The residue that stands out at this site is an aspartate: one acidic side chain on a surface that is otherwise mostly small, polar or greasy, with lysines towards the edges. The target is the von Hippel-Lindau disease tumour suppressor beta domain-containing protein from Nitrospirillum, and the binder is a nanobody. Everything below, structures and binding outcomes alike, comes out of structure prediction; nobody has measured any of it.

Target: MKYQVLRRSIMRKFAFFCALAFPLLSASYASAQQCDNQQEPSPQTRVKSGLSLQNTTNSQINVLWAGFDGVLTHYTTLQPKQTADFVTYVGHIWYLEAFTPSGAVCLGPIRPVQASACKMKISLQGGDFAYEQQGCQVE

Starting binder: QVQLVESGGGLVQPGGSLRLSCAASRSISSLLRTGWYRQAPGKERESVASHWSGGITNYADSVKGRFTISRDNAKNTVYLQMNSLKPEDTAVYYCTTASFDEDEPSWGQGTQVTVSS

The predicted pose of the binder on its target:
Amino acid sequence: MKYQVLRRSIMRKFAFFCALAFPLLSASYASAQQCDNQQEPSPQTRVKSGLSLQNTTNSQINVLWAGFDGVLTHYTTLQPKQTADFVTYVGHIWYLEAFTPSGAVCLGPIRPVQASACKMKISLQGGDFAYEQQGCQVE
Amino acid sequence: QVQLVESGGGLVQPGGSLRLSCAASRSISSLLRTGWYRQAPGKERESVASHWSGGITNYADSVKGRFTISRDNAKNTVYLQMNSLKPEDTAVYYCTTASFDEDEPSWGQGTQVTVSS
């Protein structure tokens, strides 16, 4: 369920300017891509929090931080089956990226929402990220 | 600065149990995180278990179901109960804390755990 590919093709009425049919394609932008390098920037808050991640997959997972300029910065790579903890800040924006046999996948933005931890248990289902979370906002 | 002193390490046979303790020099109930890391010879230090403010816990996959982190706030002590120990659990175990106020985590000196027949 949280793994839905976001296709919004239903918003298009195809009167006949569907010559526009277009590129929209259609594939309607699928989720099987790397994370875009430019994102919403992390806020400059000072309220400490944590990011506690469990990689339950057989893939490496890149942990990316959206900087104060919105540019994704590689923070670390979780090995298969690795659990890791990081000190961060409430509202800071994180992304996860993996390169699987079926393609690159991206999950995020992920935000800790409390002064404790954003805990995530991460798996792959059908070639996309799947997760359970506590203390996070995930979009 | 929090001073941390670990105890309870030792030699144990496979399948055995140990309980590690970490005494803190100040209150642990107000810390952002308390946790245990371990380092085996020739390997990098890895997270074993963490307990975060608000009660969130997490474990390395290799120890989940066998190890339990807990704490006693009245004694300012963090525990790691280690059951069903395996030779691959052999390492120096370190207690660590992170506070809301300090930039750097605090670390204990470590206690050796050896699982061998």

Numbering simply counts along each chain, so it isn't a standard antibody scheme. The aspartate is the target's Asp85. In the starting model, binder Ser50 hydrogen-bonds to it, and Trp52 lies over Gly50, Ser52, Asp85, Ser116 and Ala117. Nearby, Leu32 in the first binding loop rests on target Ser49, Val87 and Ser116, while Ile56 in the second covers Ala117, Lys119 and Gln134. In the third, Phe100 sits against Ala115, and the backbones of Ser99 and Glu102 hydrogen-bond to Lys48. Each trial below is compared with the parent, meaning the best design so far.

In the first trial, after isoleucine in place of Leu32, the binder is predicted to bind far more loosely. Leu32 fills a spot against target Ser49, Val87 and Ser116, but the model can't settle where Ile32 goes. The two side chains match in size and greasiness, so the site is probably sensitive to shape here. The parent stays.

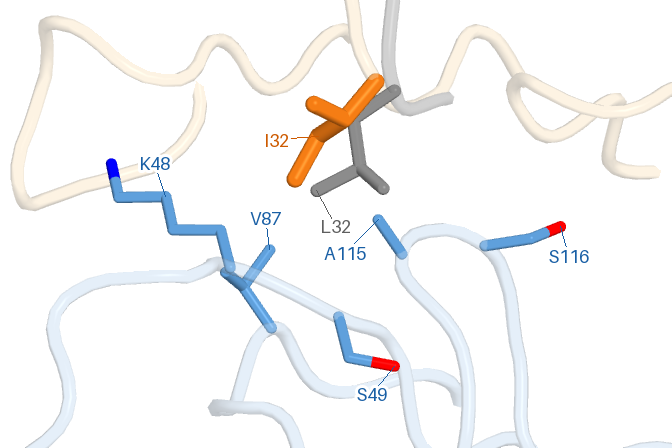
Isoleucine in place of Leu32, with the old side chain in gray, the new one in orange and target residues including Ser49, Val87 and Ser116 in blue. The close-ups each come from a single predicted structure, whose polar contacts are dashed; only those that persist from model to model count as bonds in the text.

For the second trial, flagging leucine in place of Thr57 plus glutamine in place of Asn58: predicted to be indistinguishable from the parent. Position 57 keeps its backbone hydrogen bond to target Lys119 either way. Gln58 still rests on Lys119 but lacks the hydrogen bond Asn58 makes to Ser52. Ser53 swaps a backbone bond to Ser116 for a side-chain bond to the backbone of Ala115, so gains and losses may roughly cancel. The parent stays.

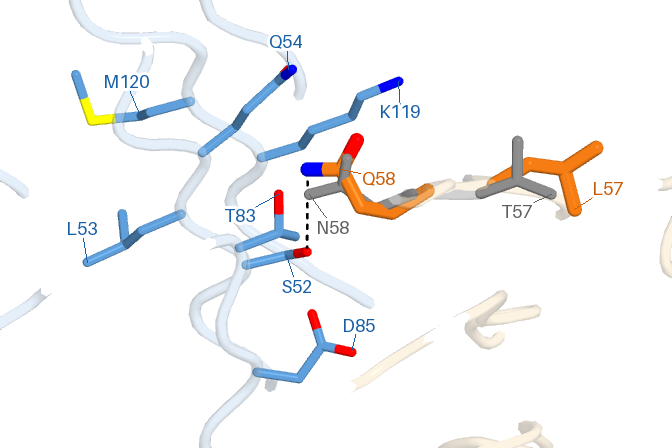
Glutamine in place of Asn58 and leucine in place of Thr57, near target Ser52, Lys119 and Met120.

In the third trial, if tyrosine in place of Arg33 and glutamine in place of Asn58 are introduced together, binding to the target is predicted to weaken drastically. Arg33 only grazes Asp85 in the parent, and Asn58 holds Ser52 and Lys119. The new pair gets no reliable placement, and the contacts don't say which change is to blame. The parent stays.

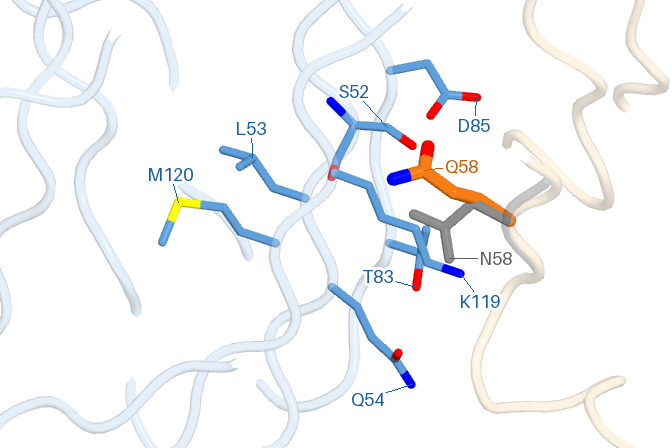
Glutamine in place of Asn58, laid onto the earlier pose, near target Ser52, Lys119 and Met120.

In the fourth, tyrosine in place of Ser50 with serine in place of Ile56 seems, by prediction, to diminish affinity severely. Ser50 gives up its place beside Asp85 to a much larger side chain, and Ile56 gives up the greasy surface it lays over Ala117, Lys119 and Gln134. Either could plausibly hurt; the trial can't separate them. The parent stays.

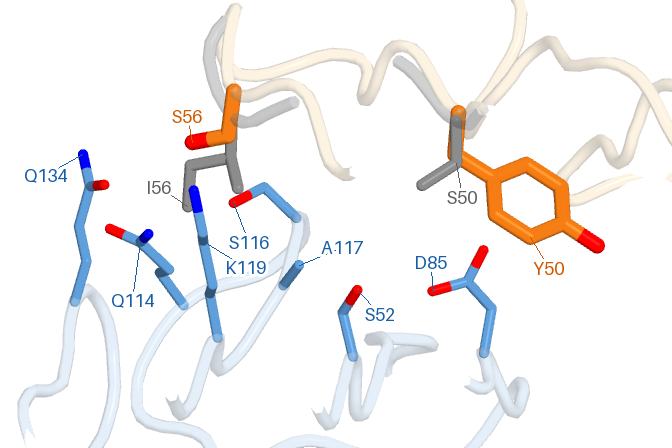
Serine in place of Ile56 and tyrosine in place of Ser50, laid onto the earlier pose, near target Asp85, Ala117, Lys119 and Gln134.

Fifth trial, mutation: phenylalanine in place of Leu32 and arginine in place of Ser50 | predicted binding call: heavily weakened relative to the parent. Arg50 would bring a positive charge towards Asp85, which sounds attractive, yet neither new residue finds a trustworthy position. Both are larger than what they replace, so crowding is a fair guess, with the blame unassigned. The parent stays.

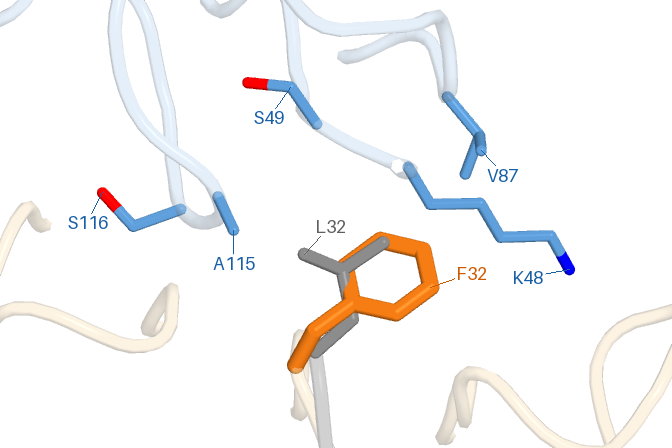
Phenylalanine in place of Leu32, laid onto the earlier pose, near target Ser49, Val87 and Ser116.

Sixth trial, glutamine in place of Asn58 on its own — predicted call: better. Asn58 hydrogen-bonds to target Ser52 and rests on Lys119. The Gln58 side chain instead hydrogen-bonds to the backbones of Ser52 and Met120, and lies against Ser52, Thr83 and Lys119. The extra length probably lets it reach more. Tyr59 also gains a backbone hydrogen bond to Gln54, while Ser53 loses its backbone bond to Ser116. This design becomes the parent.

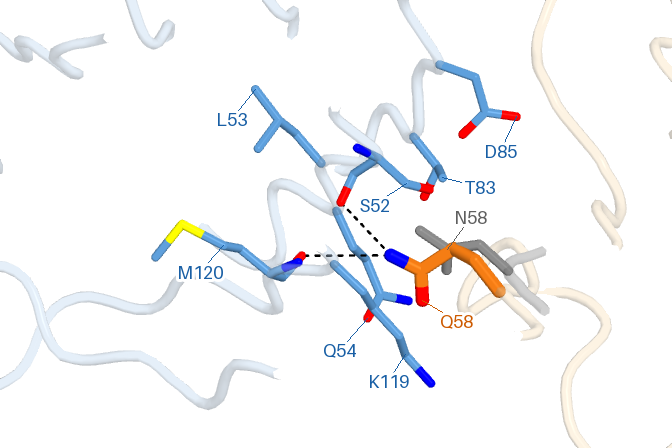
Glutamine in place of Asn58, near target Ser52, Thr83, Lys119 and Met120.

In the seventh, after glutamine in place of Ile56 and leucine in place of Phe100, the binder is predicted to bind far more loosely. Ile56 covers Ala117, Lys119 and Gln134; Phe100 covers Lys48 and Ala115. The changes cost greasy surface at one position and an aromatic ring at the other, a plausible double loss, though the shares are unknown. The parent stays.

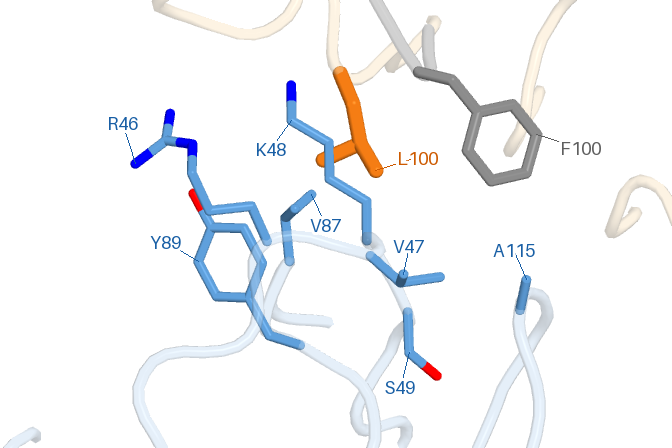
Leucine in place of Phe100, laid onto the earlier pose, near target Lys48 and Ala115.

For the eighth, flagging phenylalanine in place of Tyr59 plus tryptophan in place of Phe100: predicted to be much looser than the parent. Tyr59 touches Gln54 through its backbone, which the mutation leaves in place, so that contact offers no explanation. Trp100 keeps an aromatic ring but is bulkier, and may not fit over Lys48 and Ala115. The parent stays.

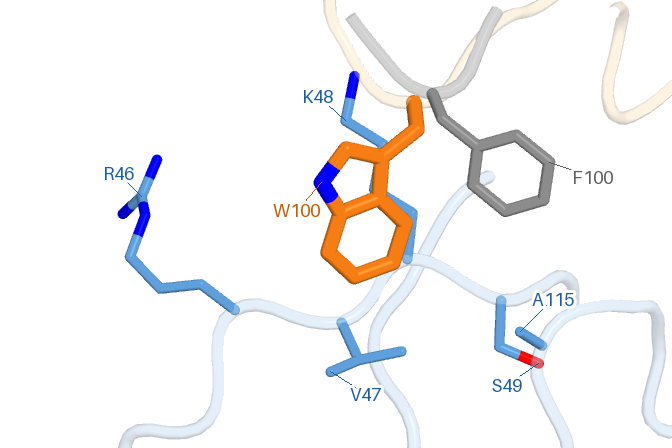
Tryptophan in place of Phe100, laid onto the earlier pose, near target Lys48 and Ala115.

In the ninth, if tryptophan in place of Ala98 is introduced into the binder, binding to the target is predicted to weaken drastically. Ala98, in the third loop, comes only just within reach of Val87. A side chain this much larger probably has no room there, and the model offers no dependable pose. The parent stays.

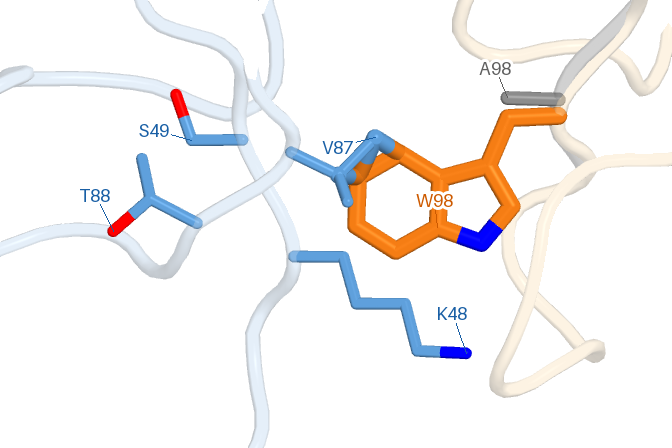
Tryptophan in place of Ala98, near target Lys48, Ser49 and Val87.

In the tenth, arginine in place of Ser53 with leucine in place of Tyr59 seems, by prediction, to diminish affinity severely. The Ser53 side chain hydrogen-bonds to the backbone of Ala115 and sits on Ser116; Tyr59 offers its backbone to Gln54. Long, charged Arg53 looks like a poor swap for a small serine, but this pair alone doesn't prove it. The parent stays.

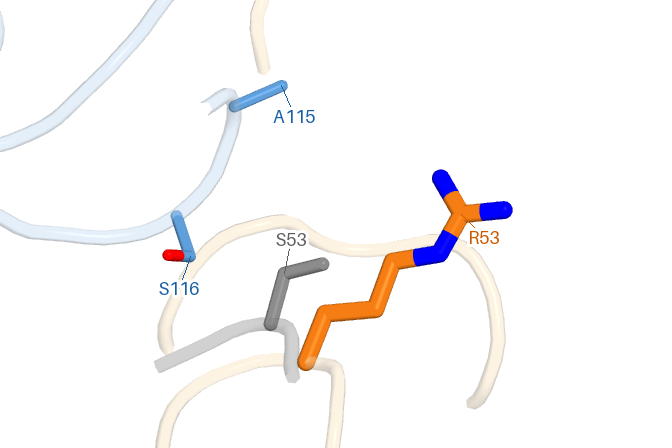
Arginine in place of Ser53, laid onto the earlier pose, near target Ala115 and Ser116.

Eleventh trial, mutation: histidine in place of Ser50 | predicted binding call: heavily weakened relative to the parent. Ser50 hydrogen-bonds to Asp85, and His50 is never placed with confidence. Histidine can hydrogen-bond too, so its larger size is the likelier problem. The parent stays.

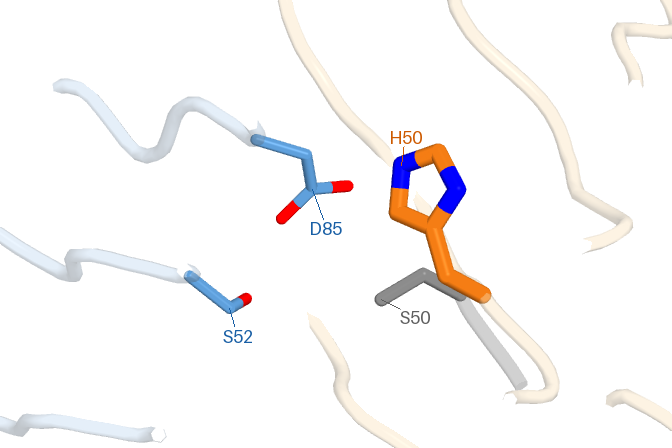
Histidine in place of Ser50, laid onto the earlier pose, near target Ser52 and Asp85.

Twelfth trial, arginine in place of Ser53, now alone — predicted call: much worse. So this mutation is enough by itself to undo the modelled interface at Ala115 and Ser116, probably through bulk. What leucine at 59 adds in the tenth trial stays unknown. The parent stays.

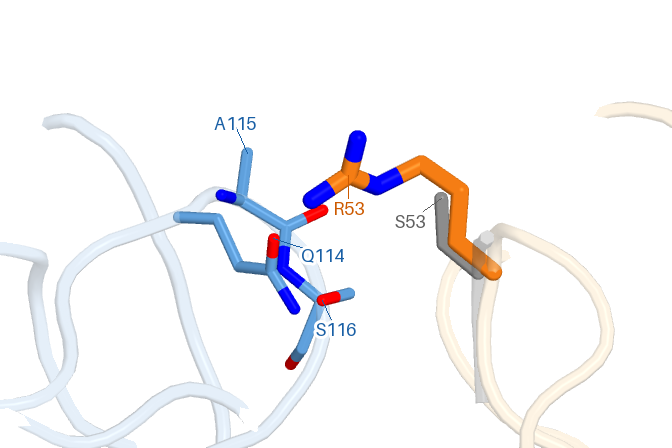
Arginine in place of Ser53, laid onto the earlier pose, near target Gln114, Ala115 and Ser116.

In the thirteenth, after proline in place of Arg33 and tyrosine in place of Ser50, the binder is predicted to bind less tightly. In this parent Arg33 forms a salt bridge with Asp85, and Ser50 hydrogen-bonds to it. Now the binder sits differently: Pro33 lies on Val87, and Tyr50 rests on Arg46 and Tyr89, with a hydrogen bond to Tyr89. Losing both of these partners for the acid probably costs more than the new contacts return. The parent stays.

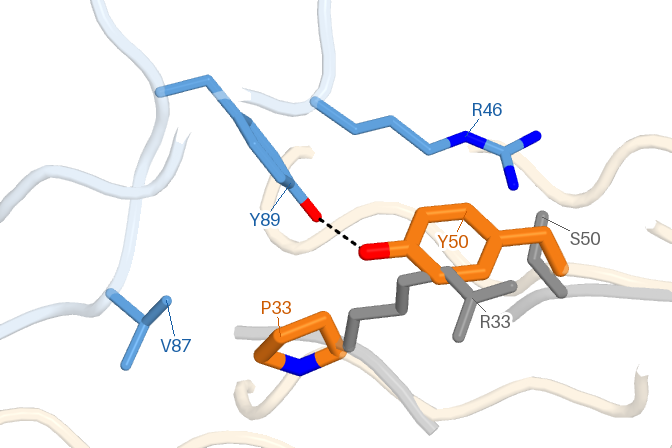
Tyrosine in place of Ser50 and proline in place of Arg33, with the old binder laid onto the new pose, near target Arg46, Val87 and Tyr89.

For the fourteenth, flagging leucine in place of Ser99 plus tryptophan in place of Phe100: predicted to be much looser than the parent. Ser99 reaches Lys48 through its backbone, so its side chain isn't an obvious loss. Trp100 may again be too large, but the pair can't be split. The parent stays.

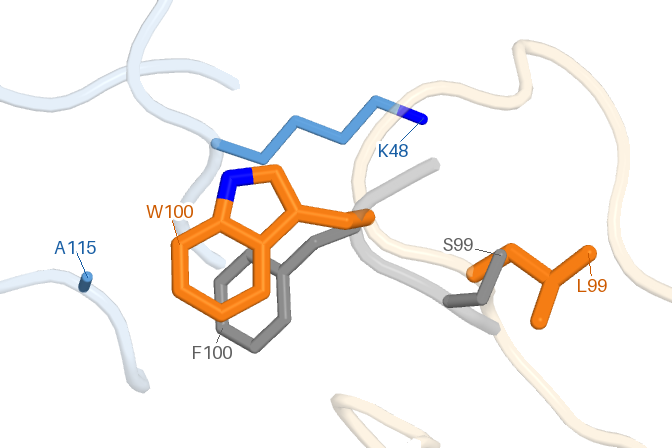
Tryptophan in place of Phe100 and leucine in place of Ser99, laid onto the earlier pose, near target Lys48 and Ala115.

In the fifteenth, if glutamine in place of Gly54 and aspartate in place of Thr57 are introduced together, binding to the target is predicted to weaken drastically. Gly54 just skims Ser116, and Thr57 bonds to Lys119 through its backbone. An acid near that lysine looks harmless on charge alone, so the contacts don't explain this result. The parent stays.

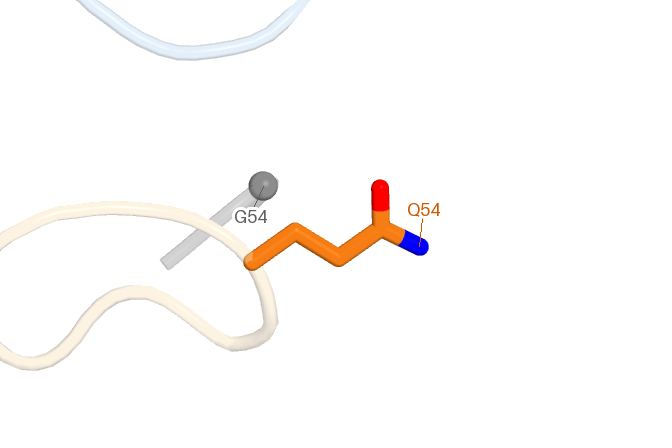
Glutamine in place of Gly54, laid onto the earlier pose, with no target residue close enough to be drawn.

In the sixteenth, tyrosine in place of Phe100 with glutamine in place of Pro105 seems, by prediction, to enhance affinity. Tyr100 still covers Lys48 and Ala115, and its side chain adds a hydrogen bond to the backbone of Ala115, probably thanks to the hydroxyl. Its own backbone bonds to Lys48, as Ser99 stops doing so. Arg45 gains a backbone bond to Gln82 and Ser47 a contact with Ala84, while Ser50 loses its bond to Asp85. Gln105 hardly meets Asp85, but its share isn't isolated. This design becomes the parent.

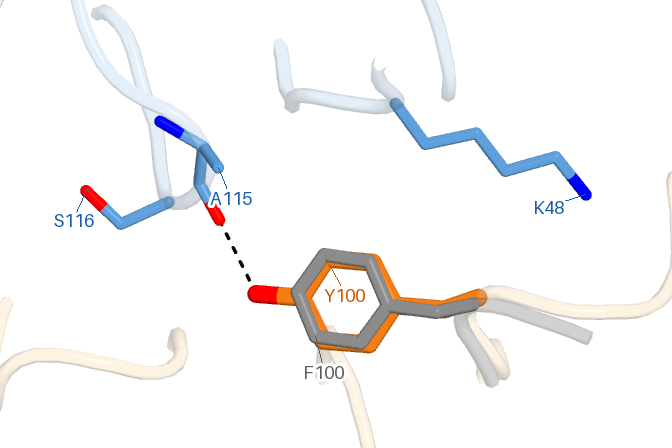
Tyrosine in place of Phe100, near target Lys48, Ala115 and Ser116.

Seventeenth trial, mutation: phenylalanine in place of Trp52 and leucine in place of Tyr100 | predicted binding call: heavily weakened relative to the parent. Trp52 spreads over Gly50, Ser52, Asp85 and Ala117, and phenylalanine is smaller. Leu100 can't make tyrosine's side-chain hydrogen bond to Ala115. Both losses plausibly matter, in unknown proportion. The parent stays.

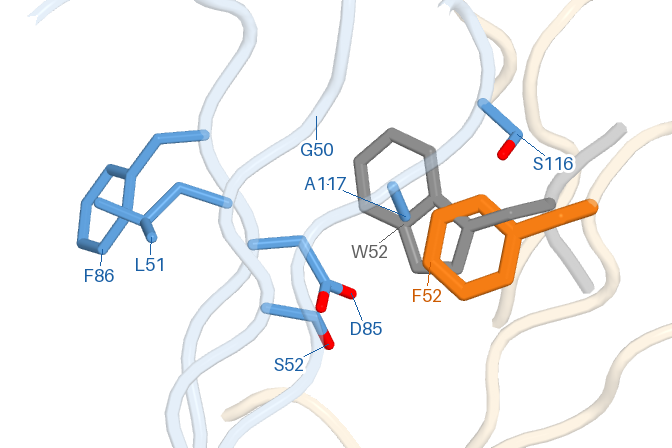
Phenylalanine in place of Trp52, laid onto the earlier pose, near target Gly50, Ser52, Asp85 and Ala117.

Eighteenth trial, tyrosine in place of Arg33 and glutamate in place of Asp101 — predicted call: better. Arg33's salt bridge to Asp85 gives way to Tyr33, which both hydrogen-bonds to that acid and lies against it. That combination may suit Asp85 well, although Glu101, barely near Lys48, can't be ruled out as a contributor. Ser99 recovers its backbone bond to Lys48; Arg45 loses its bond to Gln82. Tyr33 also appears in the third trial's much weaker pair, so its value seems to depend on the surrounding sequence. This design is carried forward.

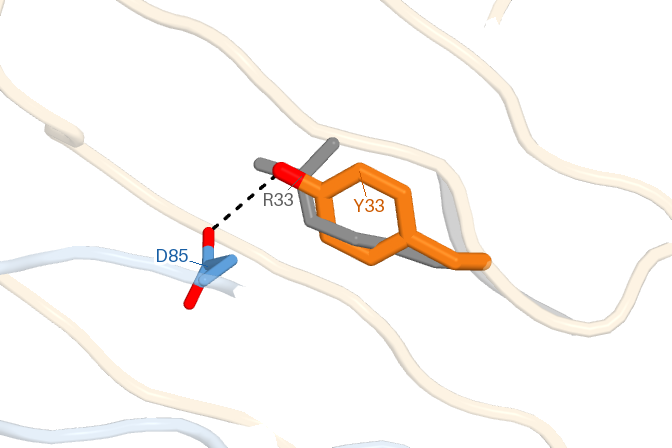
Tyrosine in place of Arg33, near target Asp85.

That leaves the eighteenth trial's design as the overall best, predicted to bind far better than the start. It carries Tyr33, Gln58, Tyr100, Glu101 and Gln105.

Final binder: QVQLVESGGGLVQPGGSLRLSCAASRSISSLLYTGWYRQAPGKERESVASHWSGGITQYADSVKGRFTISRDNAKNTVYLQMNSLKPEDTAVYYCTTASYEEDEQSWGQGTQVTVSS

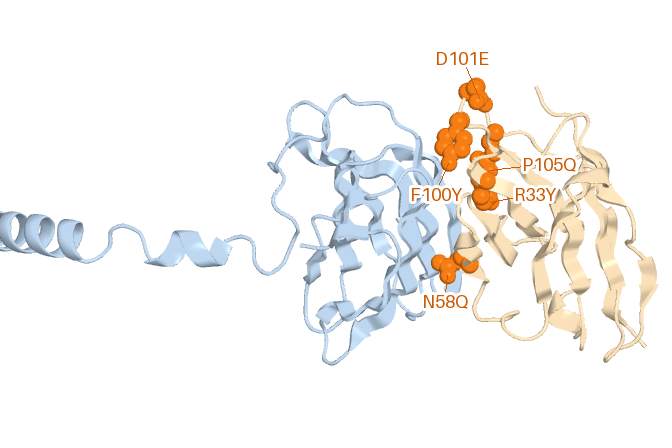
The whole final complex, target in pale blue and binder in pale orange, with the side chains that differ from the start shown as orange spheres.

So what does this target want? The predictions favor a polar aromatic at 33 to meet Asp85, at least in the final background, and tyrosine at 100 to cover Lys48 and Ala115 while bonding to the latter's backbone. Glutamine at 58 is the clearest gain, since it is tested alone. Keep leucine at 32, where even isoleucine is predicted to cost a lot. Keep the broad tryptophan at 52 and greasy isoleucine at 56, with less certainty, because their replacements are only tried in pairs. Positions 57, 59 and 99 work through their backbones, yet that doesn't make their side chains free to change. Avoid bulk at 50, 53 and 98: histidine, arginine and tryptophan respectively are each predicted to weaken binding badly there, even alone. Tryptophan at 100 also looks risky, though it is never tested by itself.